Client: How does a binder grip a site that mixes exposed backbone, greasy side chains and scattered charges? The target is small, acid-soluble spore protein H from Bacillales, and the design is an 89-residue minibinder.

Target: MNTQRAKEIAESPRMIHVTYNGMPIFIQHVDEEQDMARIYPLDNPEHEQEVPVRQLKEENKEHF

Starting design: SAVRILKRFFRGMSEEEGIRVFARLFQLAGLYPRAFKRELRERLPDLSEEEVEEVLEVLRSAYDYLAERGDEDGMIEQMEELFREIMAQ

Predicted starting complex, target first:
Amino acid sequence: MNTQRAKEIAESPRMIHVTYNGMPIFIQHVDEEQDMARIYPLDNPEHEQEVPVRQLKEENKEHF
Amino acid sequence: SAVRILKRFFRGMSEEEGIRVFARLFQLAGLYPRAFKRELRERLPDLSEEEVEEVLEVLRSAYDYLAERGDEDGMIEQMEELFREIMAQ
């Protein structure tokens, strides 16, 4: 996805489903200058990482 | 109480920001309790385990009640009203 969309998702009142390499994640922060996102797995929130926003995928809710 | 803890969590936020953050936090309590606890503790790191579980139990019960009654858009509207009620107390 692009950085603008990632920022919209992170600020949305709606729980929009996002994956990183097929893994459901929570977007904690979007760095618009570097096009990076701080994320963690929803099922394992201790494992925070920073990834390029372009590697995040918005998913249909039915696939979780 | 859970209300006092939630008011502390949102202290300093505008109503608009608080509603967005509450909606996400509420849905985490219903769907992903470990992520909920992480988000709660990150902002309020002094909470005891009992206090975290108390807030989770209250929000999860409310989430389950709302999830039985409506679609996602109806739930978001009810979450906004719930947030305003909490902050008004």
């Amino acid at each position: 996805m692009n950085t603008q969309r990632a920022k919209e998702i992170a600020e949305s009142p709606r729980m929009i489903h996002v994956t990183y390499n097929g893994m459901p994640i929570f977007i904690q922060h979007v760095d618009e200058e570097q096009d990076m996102a701080r994320i963690y797995p929803l099922d394992n929130p201790e494992h925070e990482q920073e990834v390029p926003v372009r590697q995040l995928k918005e998913e249909n809710k039915e696939h979780f | 109480s859970a209300v006092r803890i939630l008011k502390r969590f949102f202290r300093g936020m505008s109503e608009e920001e608080g509603i967005r953050v509450f909606a996400r936090l509420f849905q985490l309590a219903g769907l992903y309790p470990r992520a909920f606890k992480r988000e709660l503790r990150e902002r309020l790191p002094d909470l005891s385990e009992e206090e975290v579980e108390e807030v989770l139990e209250v929000l999860r019960s409310a989430y389950d009640y709302l999830a039985e009654r409506g679609d996602e858009d109806g739930m978001i509207e009810q979450m906004e009203e719930l947030f305003r009620e909490i902050m008004a107390q």

Consultant: Polar groups give up water when they are buried and need new partners, while nonpolar surfaces need a close fit. Every structure and binding effect here is a model's presumably reasonable guess, not a measurement. Each round compares a binder substitution with the incumbent, the best design so far.

Client: Would R24K, in helix 2, count as affinity maturation?

Consultant: Yes, predicted affinity improves, and K24 is carried forward. Arginine hydrogen-bonds to the backbone of target A10 and rests against A10 and S12. Lysine bonds to the backbones of target I9, A10 and S12 and lies against M15. Its compact ammonium group probably suits the carbonyls clustered where the target helix ends.

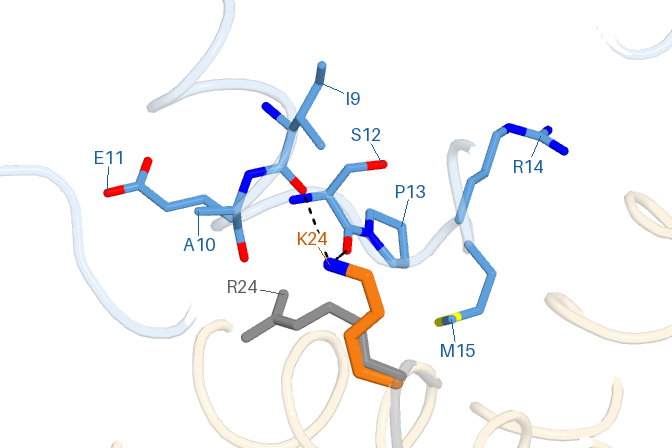
R24K, with the old side chain gray, the new one orange and target residues I9 through M15 blue. Dashes in these pictures mark polar contacts in a single prediction; the text follows the consensus of the predictions, so the two can differ.

Client: Does A35L, in helix 3, cost us any binding?

Consultant: Yes, much predicted binding is lost, so alanine stays. Alanine touches target Y40, and leucine also reaches F26 and P45. Binder E42 gains a hydrogen bond to Y40, but binder R20, R38 and E39 each lose one. The extra bulk may push the surfaces out of register.

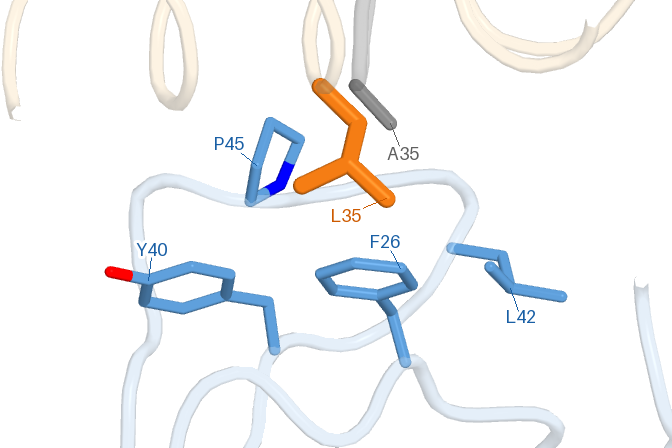
A35L beside target F26, Y40, L42 and P45.

Client: What happens to affinity with R34K, in helix 3?

Consultant: Predicted affinity holds about steady, and the incumbent keeps R34. Both side chains lean on target P45, which apparently accepts either hydrocarbon stem.

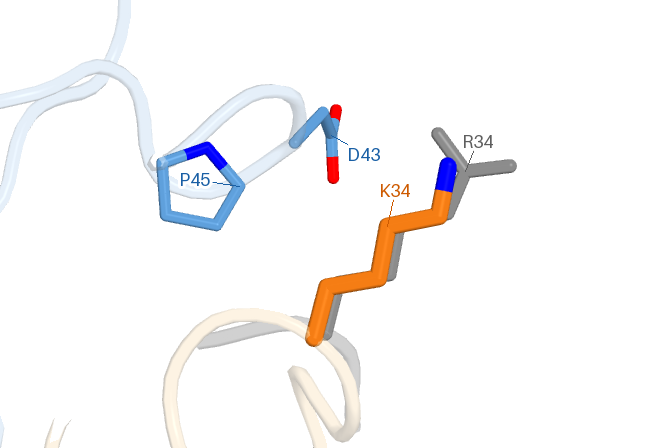
R34K beside target D43 and P45.

Client: Does K24L leave affinity intact?

Consultant: No, predicted affinity drops sharply, and K24 stays. Leucine cannot donate lysine's hydrogen bonds to the target backbone, and it only grazes A10 and the following loop. A new salt bridge from binder E72 to target K61 does not compensate. This spot seems to need a donor.

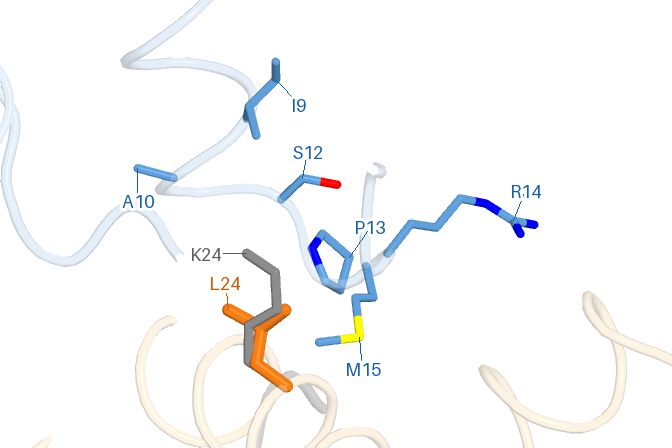
K24L with target I9, A10 and S12 through M15.

Client: Explain what R38I, in helix 3, does to binding.

Consultant: It leaves modelled binding essentially unchanged and is not adopted. Isoleucine keeps contact with target Y40 and P45 but gives up the E48 salt bridge and the hydrogen bonds to Q28 and the P45 backbone. Arginine's polar links may bring little net benefit.

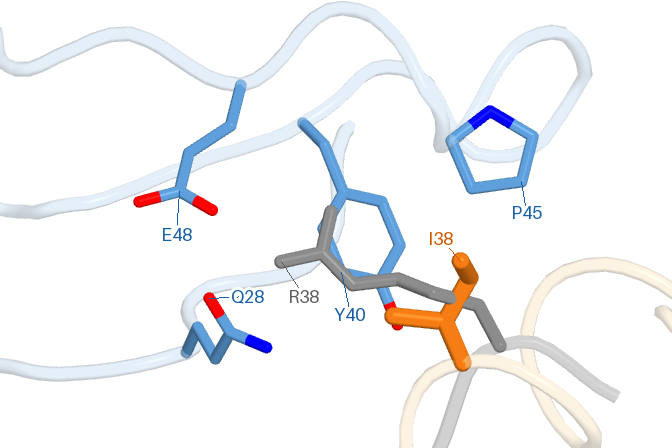
R38I among target Q28, Y40, P45 and E48.

Client: Would I76R, in helix 5, mature affinity?

Consultant: No, it badly erodes predicted affinity, so I76 remains. Isoleucine sits against target R14, whereas arginine merely brushes P13 and R14. Binder E72 and D73 lose their salt bridges to R14, and binder R20 loses its bond to the target E11 backbone. Repulsion between the two arginines is a likely cause.

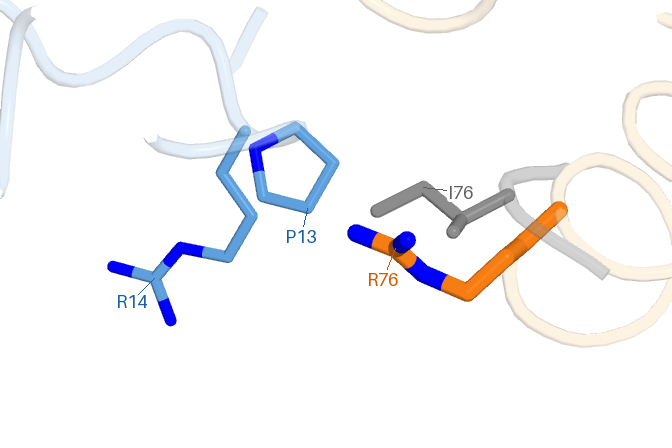
I76R next to target P13 and R14.

Client: Is there a binding cost to Q27I, in helix 2?

Consultant: Yes, a large predicted one, and Q27 is retained. Both residues touch target M15, but only glutamine hydrogen-bonds to the P13 backbone. Binder I27 and L31 pick up contact with target F64, which apparently cannot repay the loss of that polar partner.

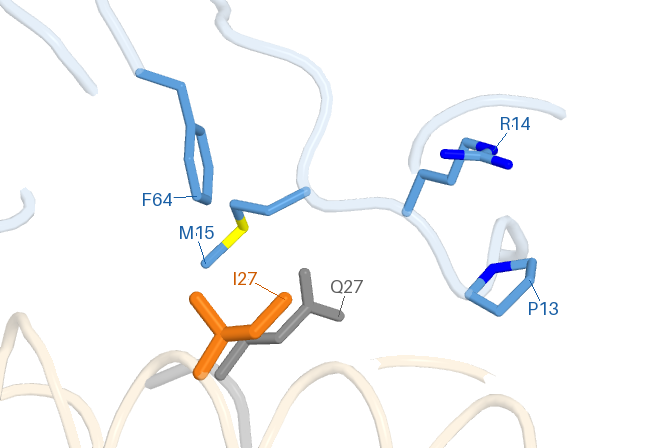
Q27I with target P13, R14, M15 and F64.

Client: What happens to affinity when E39S enters helix 3?

Consultant: Computed affinity falls steeply, so E39 stays. Glutamate lies against target F26 and Y40 and hydrogen-bonds to Q28 and Y40. Serine keeps only the Y40 bond, and binder R38 also lets go of Q28. Serine is probably too short to span this strand surface.

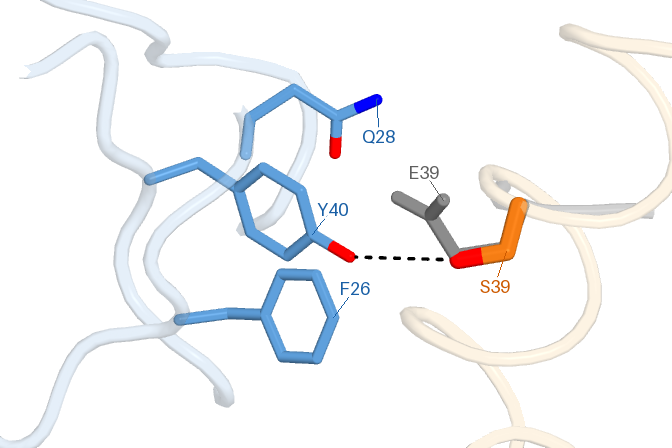
E39S facing target F26, Q28 and Y40.

Client: Does E72Y, in helix 5, leave affinity where it is?

Consultant: No, predicted affinity actually increases, and Y72 joins the incumbent. Tyrosine gives up the salt bridge to target R14 but still lies against that residue, and it adds a hydrogen bond to the M15 backbone. A ring with a donor at its tip may be worth more here than another negative charge.

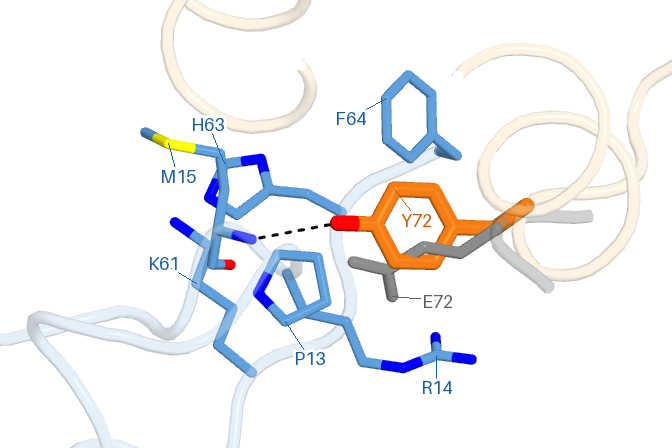
E72Y with target residues including R14, M15 and H63.

Client: Explain how R38N affects binding.

Consultant: Expected binding is about the same, so the incumbent stands. Like isoleucine, asparagine keeps contact with target Y40 and P45 while shedding arginine's polar links, again suggesting that those links are dispensable.

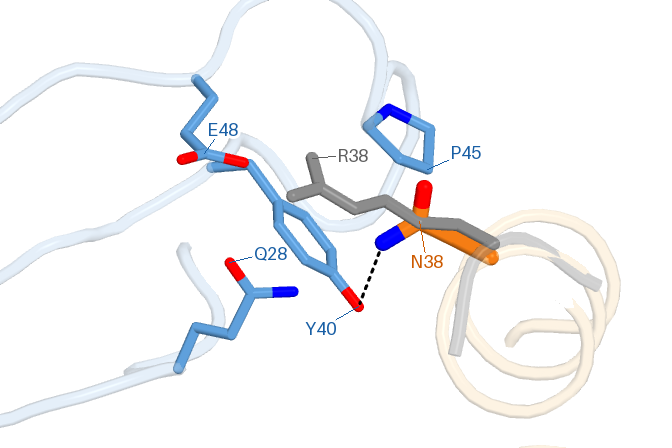
R38N among target Q28, Y40, P45 and E48.

Client: Would A23F, in helix 2, be an affinity-maturing substitution?

Consultant: No, predicted affinity is far poorer, and A23 stays. Alanine nestles against target P13. With phenylalanine the complex has no reliable modelled arrangement, so its contacts are unknown. The ring may simply have no room.

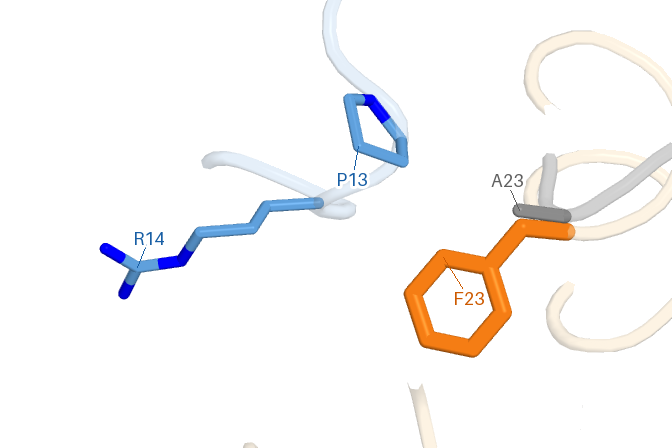
A23F near target P13 and R14.

Client: Does E39N cost us anything?

Consultant: Yes, predicted binding is weaker, and E39 remains. Like serine, asparagine keeps just the hydrogen bond to target Y40, losing the Q28 bond and the contact with F26. Binder R38 also releases Q28, and binder E42 comes near the like charge of target E48. Both shorter replacements suggest that glutamate's reach matters, though its charge could too.

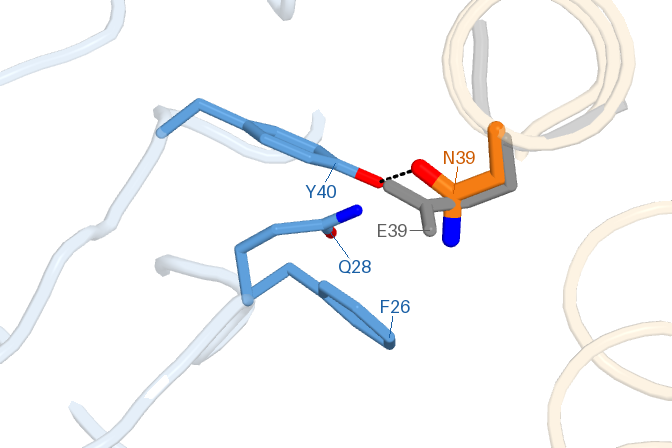
E39N facing target F26, Q28 and Y40.

Client: What happens to affinity with R38K?

Consultant: Predicted affinity rises, and K38 is carried forward. Lysine keeps the contacts with target Y40 and P45, the P45 backbone bond and the E48 salt bridge. It drops the Q28 bond but now rests against E48. Elsewhere, binder E42 nears E48, and binder K24 loses touch with target R14. Since isoleucine and asparagine match arginine without a salt bridge, charge alone is an unlikely explanation, and lysine may just fit better.

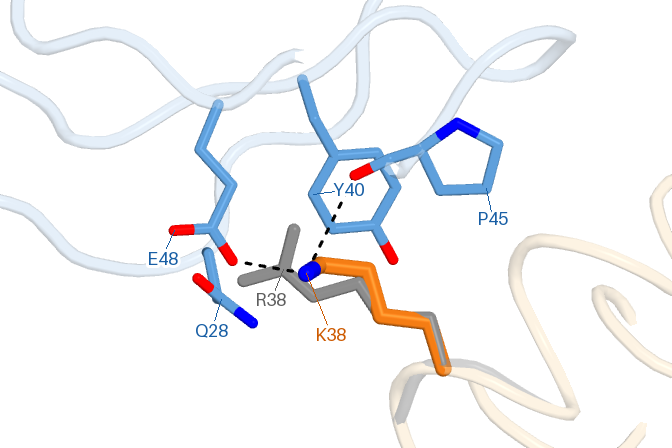
R38K among target Q28, Y40, P45 and E48.

Client: Does R69Y, in helix 4, leave affinity intact?

Consultant: No, computed affinity drops, so R69 is kept. Neither residue makes lasting contact with the target, and the interface does not explain the loss.

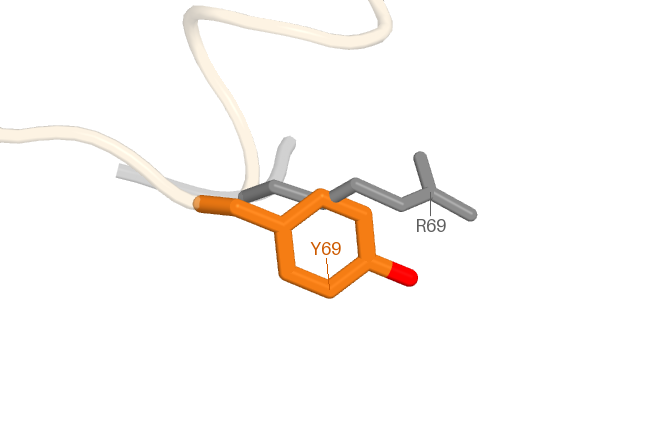
R69Y, with no target residue close enough to draw.

Client: Explain what the loop substitution Y32Q does to binding.

Consultant: It severely impairs predicted binding, and Y32 stays. Tyrosine covers target M15 and L42, while the glutamine variant cannot be placed on the target with confidence. Losing an aromatic cover for that nonpolar patch is a plausible but uncertain cause.

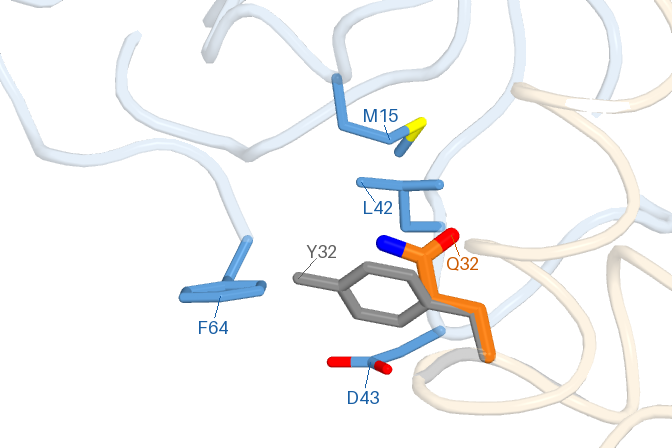
Y32Q laid onto the earlier design's pose, with target M15, L42, D43 and F64.

Client: Would G70Y, also in a loop, mature affinity?

Consultant: Yes, it is predicted to, and Y70 enters the incumbent. Neither glycine nor tyrosine touches the target consistently, although binder K24 regains contact with target R14. An indirect effect through loop shape is possible, but the contacts do not establish it.

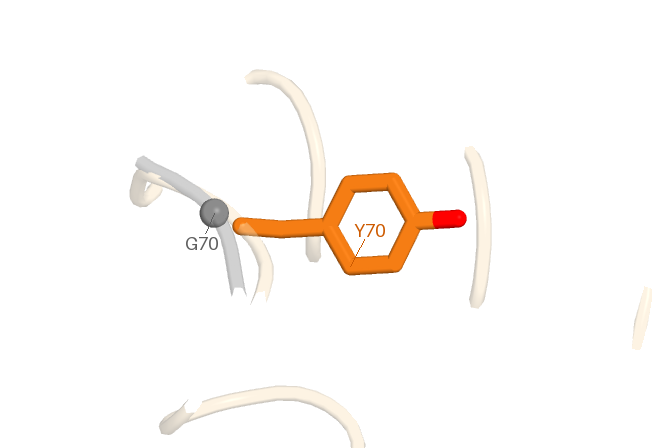
G70Y, with no target residue near enough to show.

Client: Does I76L cost any binding?

Consultant: No, modelled binding holds, but without a gain I76 stays. Leucine keeps contact with target R14 and adds P13. Unlike arginine, either branched hydrocarbon seems to suit this position.

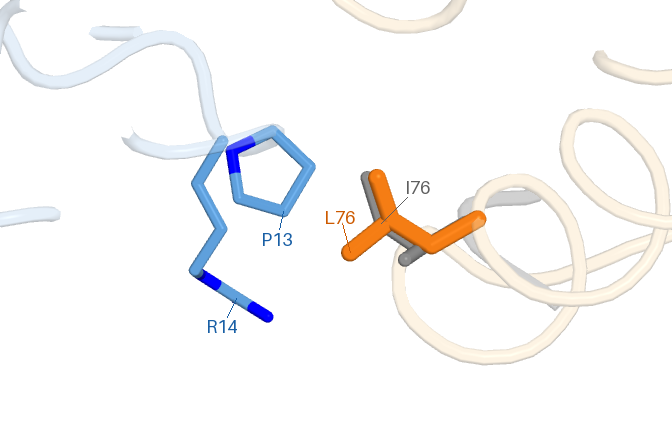
I76L next to target P13 and R14.

Client: Which design is best overall?

Consultant: The one carrying R24K+R38K+G70Y+E72Y. Its predicted binding is far better than the starting design's, and its interface is modelled with confidence.

Final design: SAVRILKRFFRGMSEEEGIRVFAKLFQLAGLYPRAFKKELRERLPDLSEEEVEEVLEVLRSAYDYLAERYDYDGMIEQMEELFREIMAQ

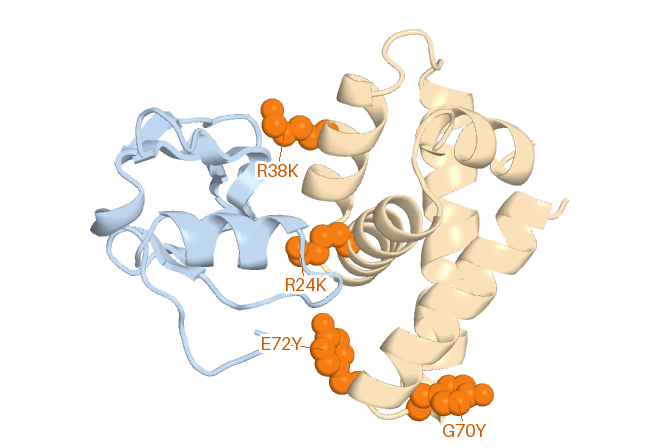
The final complex, with the target pale blue, the binder pale orange and the side chains that differ from the start as orange spheres.

Client: So what does this target want from a binder?

Consultant: The predictions favor hydrogen-bond donors facing the target backbone from I9 to M15, supplied by binder K24, Q27 and Y72. Around that stretch they favor a small residue at binder position 23, tyrosine at 32 over target M15 and L42, and isoleucine or leucine at 76 beside target R14. Binder R20, L28 and D73 also make contacts, but no substitution tests them.

Against the target's strands, they favor a small A35 and a long, polar E39 that reaches both Q28 and Y40. Binder position 38 is tolerant, with lysine preferred. Away from direct contact, they favor binder R69 and Y70 for unclear reasons.

They disfavor bulk at binder positions 23 and 35, hydrocarbons replacing the donors at 24 and 27, glutamine at 32, shorter side chains at 39, and positive charge at 76.